A valine on a strand of acylphosphatase from Microbacteriaceae meets three residues of the starting nanobody at once. It belongs to a site that spans both strand and helix on this target, a small enzyme that hydrolyses acyl phosphates.

Target sequence: MKRVHIIVTGTVQGVGFRYATKAEAERLGVTGWVRNVGSDRVEAEVQGDDDRVDEMQRWLQHGPPYAAVERINVGDAAIVDGEERFRILRTE

Starting nanobody: QVQLVESGGGLVQPGGSLRLSCAASGFTFSSYNMAWFRQAPGKEREGVSWLSAKNGIETYVDSVKDRFTISRHNANNTVYLQMNMLKPEDTAIYYCAATNKPRFFGKASEFQYWGQGTQVTVSS

A model of the two together, with the target as the first chain:
């Protein structure tokens, strides 16, 4: 089990990125959250089985149709005990 | 014969800058994803930054965010890592790596070809 922090920069807002991220996270059985940041970024934390988190991270490199990812920042994050859902958070 | 040859490492003071280069040969450079990894003493080799050949997406680990910039020059078969605001924790052997896998996240197991490494030491 691991948790990762990801920032995706580019044409990634206004293209359904957050909704698509939640749908993919639920399909993979990972937990965490996603939100818009500023005008050009989507930020997420993703937690679950290592292989599932890797697959979620792979998906985030492309996002939904019409997204244009330019840059990604990735890091480790501390495990959140008892996290059972993937949520969309308010824009920062 | 695939070769990746790193250069540009050295000793630098905290806050300083270095530019690493990796000269590639023996494969179609423009179709390969390129990455920089590093290995500090007593630690596992970790991805630092990687660059997708297909769409040009640059990925950086959080610890080097806004300090390091990856780039490639296809005409010269060379990938670069510009390292600014260097810290003692950046001290490591830096490795250039290449893969033609269509999907990757900068894990060492995803990379087919490796250079021998260049030492970067950040110390007062």
């Amino acid at each position: 089990m691991k948790r990762v922090h990801i920032i995706v920069t580019g044409t990634v807002q206004g293209v359904g990125f957050r909704y698509a991220t939640k749908a993919e996270a639920e399909r993979l059985g990972v937990t965490g959250w996603v939100r818009n940041v500023g005008s050009d970024r989507v930020e997420a934390e993703v937690q679950g089985d290592d292989d599932r988190v890797d697959e979620m991270q792979r998906w985030l490199q492309h996002g939904p149709p019409y997204a244009a990812v330019e840059r990604i920042n990735v890091g480790d994050a501390a495990i959140v005990d008892g996290e059972e859902r993937f949520r969309i958070l308010r824009t920062e | 014969q695939v070769q990746l040859v790193e250069s540009g490492g050295g000793l630098v003071q905290p806050g300083g800058s270095l530019r690493l280069s990796c000269a590639a040969s023996g494969f179609t450079f423009s179709s390969y994803n390129m990455a920089w990894f590093r290995q500090a003493p007593g630690k596992e080799r970790e991805g630092v930054s990687w660059l997708s050949a297909k769409n040009g997406i640059e990925t950086y680990v959080d610890s080097v965010k806004d300090r390091f910039t990856i780039s490639r020059h296809n005409a010269n078969n060379t990938v670069y890592l510009q390292m600014n605001m260097l810290k003692p924790e950046d001290t490591a052997i830096y490795y250039c790596a290449a893969t033609n896998k269509p999907r990757f996240f900068g894990k060492a197991s995803e990379f087919q070809y490796w250079g021998q490494g260049t030492q970067v030491t950040v110390s007062s």

Every structure here is a model, and whether a mutation helps, harms or preserves binding is decided by computation, with nothing measured. Residues are numbered sequentially along each chain, without an antibody numbering scheme.

The valine is the target's Val74, and its partners are the binder's Trp50, Tyr60 and Asp62. CDR2 and the adjoining framework run alongside its strand, with binder Glu58, Tyr60 and Asp62 making backbone hydrogen bonds to target Glu70, Ile72 and Val74. CDR3 reaches the helical part of the site, where binder Arg103, Phe105 and Lys107 meet target Asp54 and Arg58. Each candidate is made from, and compared with, the best design so far, called the working design.

## Candidate 1: E58V

E58V is expected to weaken binding severely. The binder's Glu58, in CDR2, pairs its backbone with target Glu70 and Ile72, but the valine variant has no reliable docked position. Valine has the same backbone groups and generally suits strands, so those hydrogen bonds do not explain the loss. The position may need something that a nonpolar side chain cannot supply.

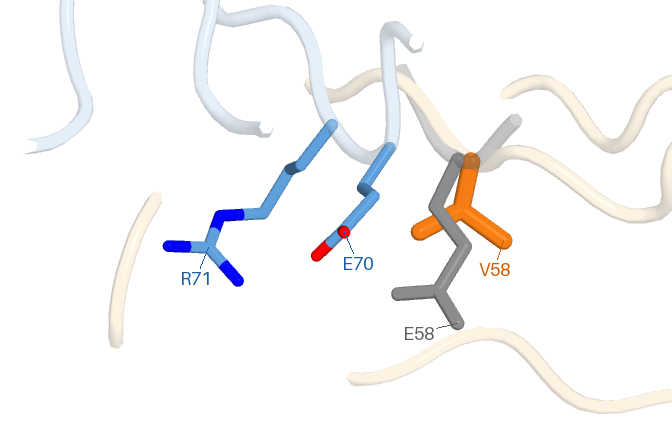
E58V overlaid on the working design's pose near target Glu70 and Arg71, with the old side chain gray, the new one orange and target residues blue. These views use one predicted model apiece and draw its polar contacts as dashes; only those that persist from model to model count as bonds in the text.

## Candidate 2: N55S

N55S appears, in the model, to impair binding to the target badly. The binder's Asn55, also in CDR2, only grazes target His62, yet with the smaller serine the nanobody cannot be placed with confidence. So faint a contact hardly accounts for this, and the asparagine may instead help to shape its own loop.

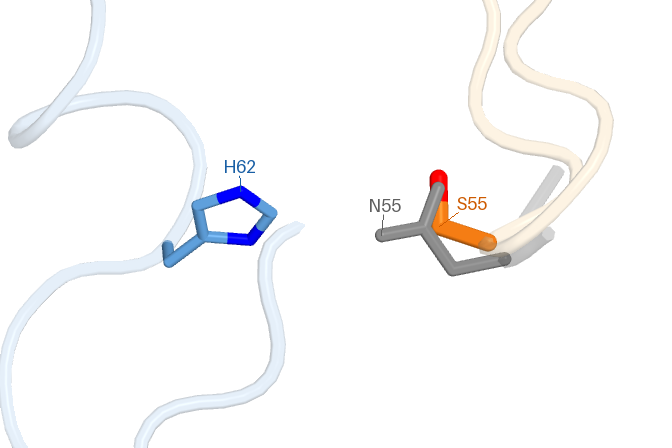
N55S overlaid on the working design's pose beside target His62.

## Candidate 3: E58L

In silico, E58L should lower affinity for the target sharply. The backbone pairing of binder Glu58 with target Glu70 and Ile72 gives way to an uncertain complex. Leucine is closer to glutamate in length than valine is and branches farther from the backbone, which suggests that the trouble lies in the lost polarity more than in valine's particular shape.

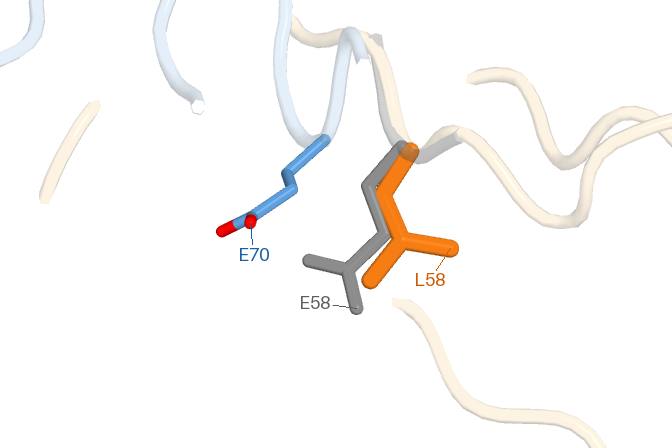
E58L overlaid on the working design's pose next to target Glu70.

## Candidate 4: N55G

With N55G, predicted binding weakens greatly. Glycine removes the binder side chain that brushes target His62, and no dependable pose emerges. Glycine can adopt the unusual backbone angles that asparagine often takes in turns, so access to those angles is probably not enough here. The amide itself may matter, although the contacts do not show how.

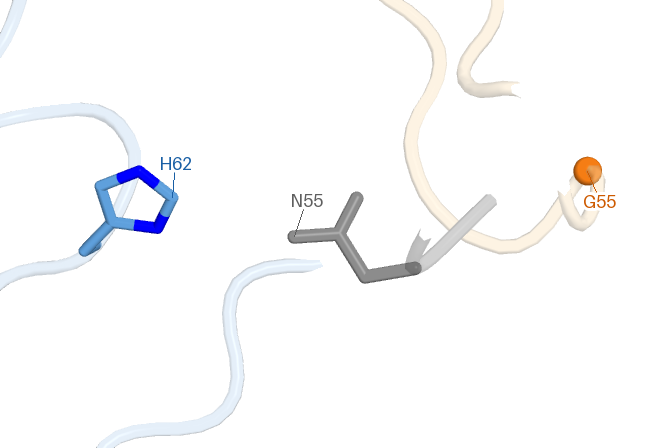
N55G overlaid on the working design's pose beside target His62.

## Candidate 5: E58Y and K107Y

Introduced together, E58Y and K107Y give a computed affinity that is heavily compromised. In the working design, binder Glu58 pairs with the target strand, while Lys107 in CDR3 forms a salt bridge with target Asp54 and lies near the like charge of target Lys2. The double tyrosine variant has no trustworthy pose. Removing the charge at 107 would relieve the repulsion but forfeit the bridge, and that effect cannot be separated from the change at 58.

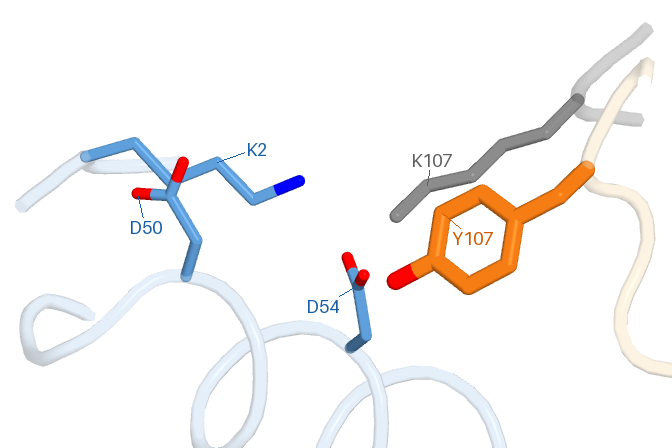
K107Y overlaid on the working design's pose among target Lys2, Asp50 and Asp54.

## Candidate 6: R103Q

R103Q is expected to improve binding. The binder's Arg103, in CDR3, rests against target Arg58, bringing two positive side chains together. Glutamine keeps that packing and adds a hydrogen bond to the same arginine. A neutral amide can accept a bond from the guanidinium group without repelling it, which plausibly explains the gain. R103Q enters the working design.

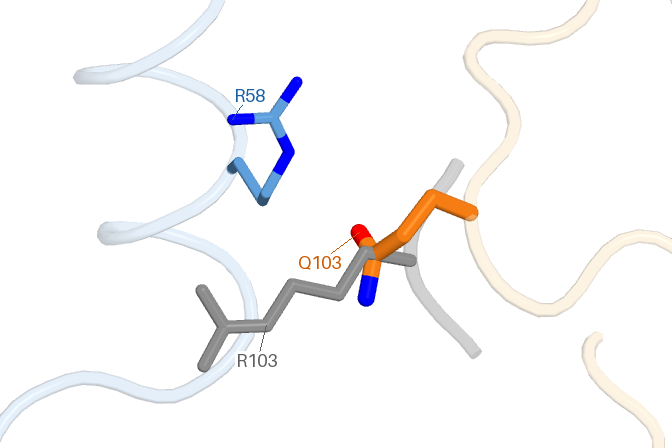
R103Q and its neighbour on the target, Arg58.

## Candidate 7: K107R

K107R appears to improve modelled binding to the target. In the current working design, binder Lys107 sits near target Lys2 without its earlier salt bridge to target Asp54. Arginine restores the bridge while remaining close to Lys2. Its longer reach and broad guanidinium group probably engage the carboxylate well enough to outweigh the nearby like charge. K107R is carried forward with R103Q.

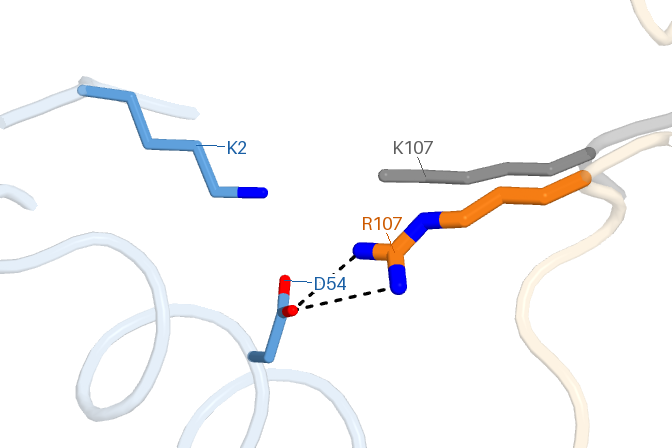
K107R shown with target Lys2 and Asp54.

## Candidate 8: N55G

In silico, N55G should lower affinity steeply on this updated background. Binder Asn55 now has no stable contact with the target, yet replacing it again leaves the docking unresolved. The interface contacts offer no explanation, which adds weight to the idea that this residue supports CDR2 from within.

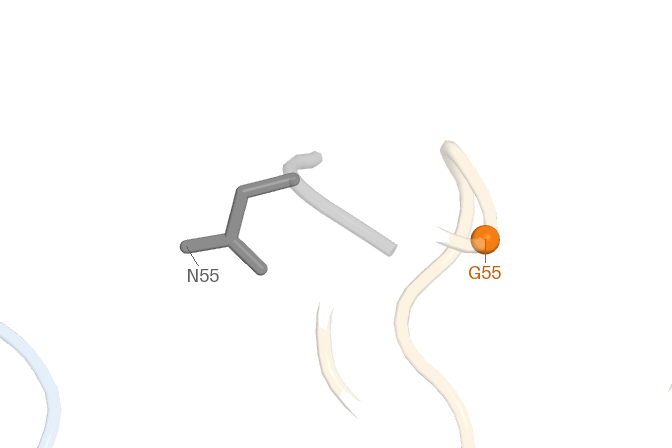
N55G overlaid on the working design's pose, with no target residue near enough to draw.

## Candidate 9: F105S

With F105S, computed binding weakens dramatically. The binder's Phe105, in CDR3, lies against Asp54, Gln57 and Arg58 on the target helix. Serine still touches Gln57 and Arg58 and gains a backbone hydrogen bond to Gln57, but loses Asp54. Elsewhere, binder Thr59 leaves target Val74, and the hydrogen bonds from binder Asp62 to target His5 and from binder Gln103 to target Arg58 disappear.

Although these helix residues are polar, their carbon stems offer a surface for nonpolar packing. Serine is probably too small and polar to cover it, and the new hydrogen bond does not compensate.

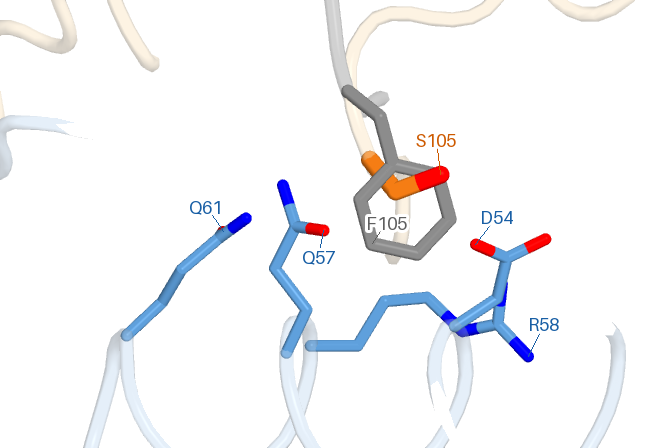
F105S against target Asp54, Gln57, Arg58 and Gln61.

## Candidate 10: E58D and R107N

Introduced into the binder, E58D and R107N give a predicted affinity that is greatly reduced. The strand pairing at binder Glu58 and the salt bridge from binder Arg107 to target Asp54 are replaced by a complex too uncertain to read. Aspartate keeps the negative charge but is shorter and less suited to strands, while asparagine cannot form a salt bridge. Either change could be responsible.

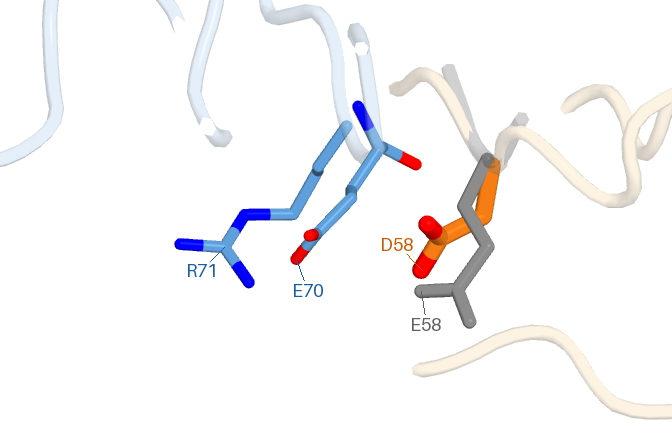
E58D overlaid on the working design's pose near target Glu70 and Arg71.

## Candidate 11: E58L and R107E

The pairing of E58L with R107E is expected to weaken binding drastically, and it yields no credible pose. Glutamate at binder position 107 might attract target Lys2, but it would repel target Asp54, the arginine's salt bridge partner. Since E58L alone is already very damaging in the starting design, this candidate says little about the charge reversal itself.

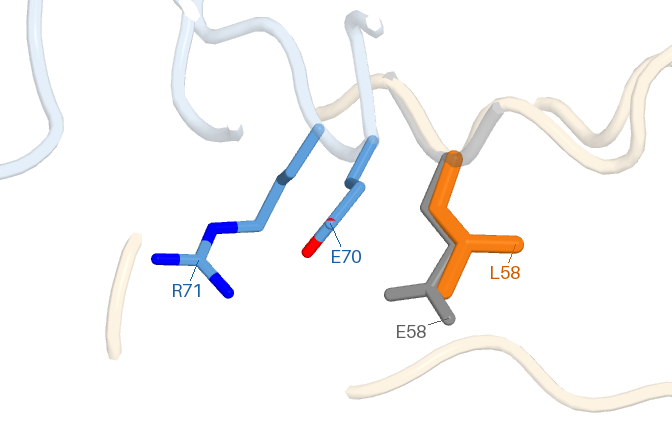
E58L overlaid on the working design's pose near target Glu70 and Arg71.

## Candidate 12: F105Y

F105Y appears to impair binding to the target in the prediction. Binder Phe105 packs against target Asp54, Gln57 and Arg58, whereas tyrosine retains only Asp54. The added hydroxyl makes the ring longer and more polar, and may push it out of its seat on the helix. Bulk alone is evidently not enough at this position.

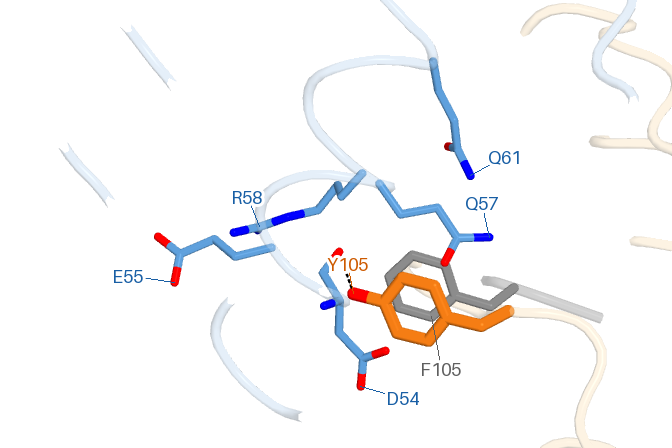
F105Y beside target Asp54, Glu55, Gln57, Arg58 and Gln61.

## Candidate 13: F104S and F105T

In silico, F104S with F105T should lower affinity by a wide margin. Binder Phe104 only skims target Gln61, while Phe105 covers target Asp54, Gln57 and Arg58. With both rings replaced by small hydroxyl-bearing side chains, the model finds no convincing placement. This fits a need for nonpolar packing at 105, though the loss of Phe104 may contribute too.

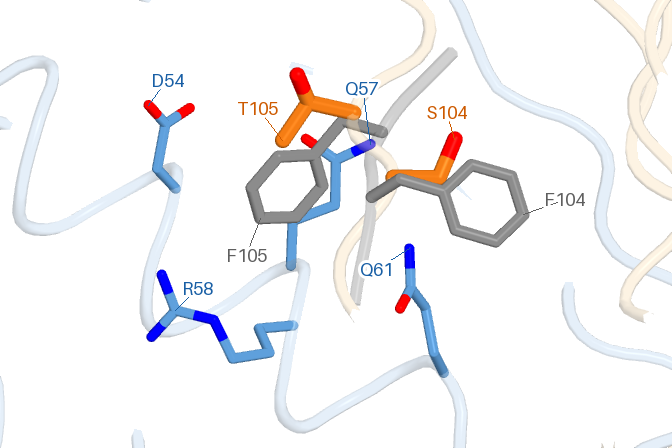
F104S and F105T overlaid on the working design's pose by target Asp54, Gln57, Arg58 and Gln61.

## Candidate 14: G56E

With G56E, modelled binding weakens. Position 56 in the binder's CDR2 makes only a glancing contact with target Glu70 as either glycine or glutamate, and farther along, binder Asp62 loses its hydrogen bond to target His5. The local contacts do not explain the decline. Glutamate may strain a turn that suits glycine, or bring an unwelcome negative charge toward Glu70.

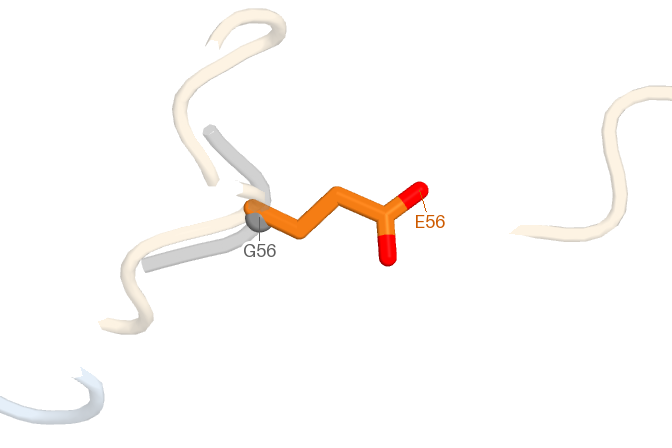
G56E in close-up, with no target residue near enough to draw.

## Candidate 15: S52T and F105L

Introduced together, S52T and F105L give a predicted affinity that is greatly improved. Neither serine nor threonine at binder position 52, in CDR2, holds a lasting contact with the target. Leucine at 105 packs against target Asp54, Gln57 and Arg58, just as phenylalanine does. The gain comes even though binder Thr59 loses target Val74, binder Asp62 loses its hydrogen bond to target His5, and binder Gln103 loses its bond to target Arg58.

The contacts do not account for the improvement. Leucine may fit the helix more comfortably, and threonine may stiffen CDR2, but neither is tested alone. Both mutations join the working design.

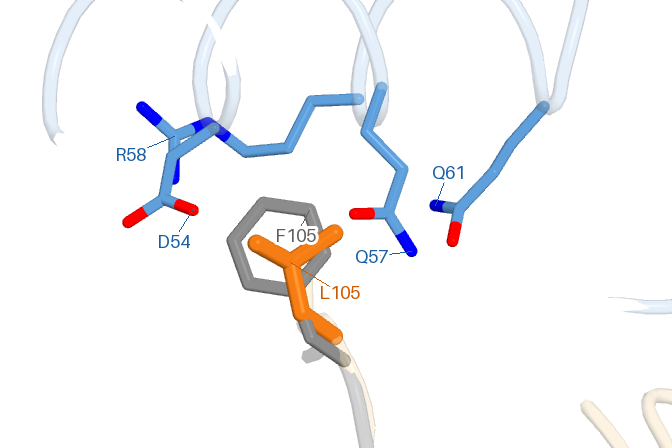
F105L against target Asp54, Gln57, Arg58 and Gln61.

## Candidate 16: T59L

T59L is expected to weaken binding. The binder's Thr59, in CDR2, rests on target Ile72, and leucine keeps this contact while also reaching target Gln61. Binder Asp62 regains its hydrogen bond to target His5 and packs on target Val74, but binder Trp50 loses its hold on that valine. The larger side chain may shift the nanobody along the strand, trading a valuable hydrophobic contact for less useful ones.

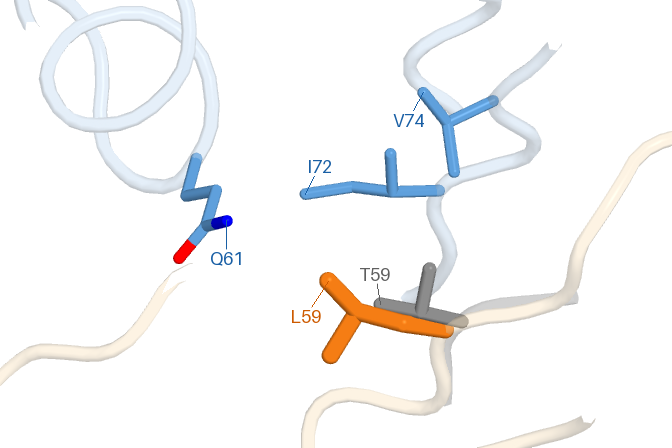
T59L among target Gln61, Ile72 and Val74.

## Candidate 17: E58H and Q103W

E58H with Q103W appears to impair computed binding to the target. Histidine at binder position 58 preserves the backbone hydrogen bonds to target Glu70 and Ile72. Tryptophan at 103 packs against target Arg58 and His62, which glutamine now only brushes. The extra contact brings no net benefit, and the cost cannot be assigned to either mutation. The strand pairing does, however, survive without glutamate.

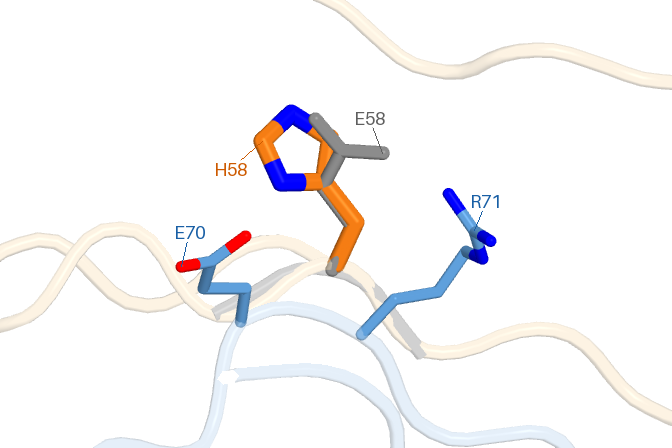
E58H near target Glu70 and Arg71.

## Candidate 18: W50Y

In silico, W50Y should lower affinity for the target. The binder's Trp50, at the start of CDR2, leans on target Val74, while tyrosine makes no persistent target contact. The broad indole probably reaches a hydrophobic surface that the single ring cannot. This agrees with T59L, where losing the same contact also accompanies weaker predicted binding.

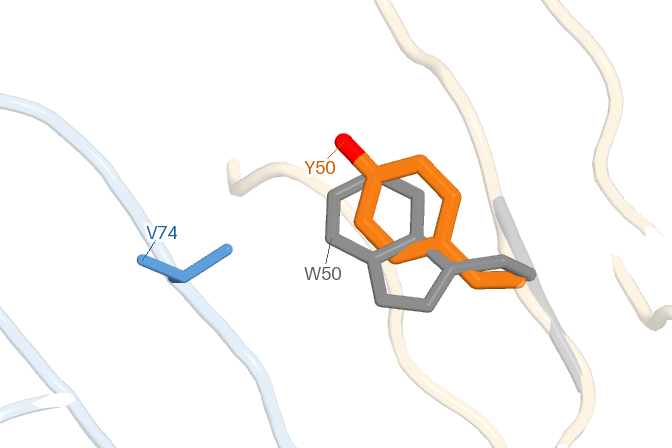
W50Y and target Val74.

## Candidate 19: E58Q

With E58Q, predicted binding holds roughly steady. Glutamine at binder position 58 keeps the backbone hydrogen bonds to target Glu70 and Ile72. It matches glutamate in length and is polar but neutral, so on this background the negative charge seems dispensable, and a long polar side chain may be what counts. With no clear gain, the working design keeps Glu58.

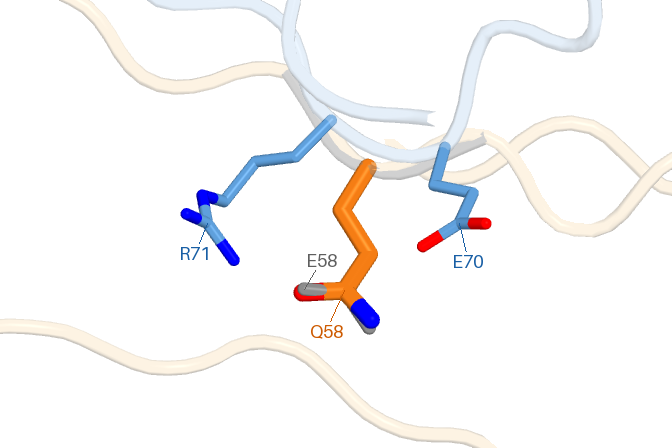
E58Q near target Glu70 and Arg71.

## The resulting design

The best design overall is candidate 15, which carries S52T, R103Q, F105L and K107R. It is predicted to bind far better than the starting nanobody, and its interface is modelled with confidence.

Final sequence: QVQLVESGGGLVQPGGSLRLSCAASGFTFSSYNMAWFRQAPGKEREGVSWLTAKNGIETYVDSVKDRFTISRHNANNTVYLQMNMLKPEDTAIYYCAATNKPQFLGRASEFQYWGQGTQVTVSS

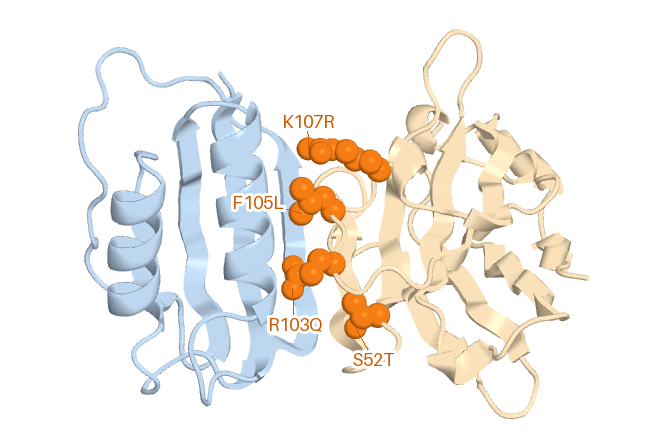
The whole final complex, with the target pale blue, the binder pale orange and the side chains that differ from the start as orange spheres.

## What this target wants

The predictions favor a binder that pairs with the target's strand and covers the neighbouring helix. Along the strand, binder Glu58, Tyr60 and Asp62 bond through their backbones to target Glu70, Ile72 and Val74. Around them, binder Ile57 packs on target Val69 and Ile72, binder Thr59 on target Ile72, and binder Lys65 on target Asn73. The models prefer tryptophan at binder position 50 to reach target Val74, the compact threonine at 59, and a long polar side chain at 58, either glutamate or glutamine.

On the helix, they favor a nonpolar side chain at binder position 105 against target Asp54, Gln57 and Arg58, with leucine, accompanied by Thr52, in the best design. Arginine at 107 supplies the salt bridge to target Asp54, and neutral glutamine is preferred to arginine at 103, beside target Arg58. Binder Phe104 adds a backbone hydrogen bond to target Gln61.

The predictions argue against valine or leucine at binder position 58, hydroxyl-bearing side chains at 105, tyrosine at 50 and leucine at 59. They also favor keeping the binder's Asn55 and Gly56, since every replacement tried there lowers computed binding even though both residues have little contact with the target.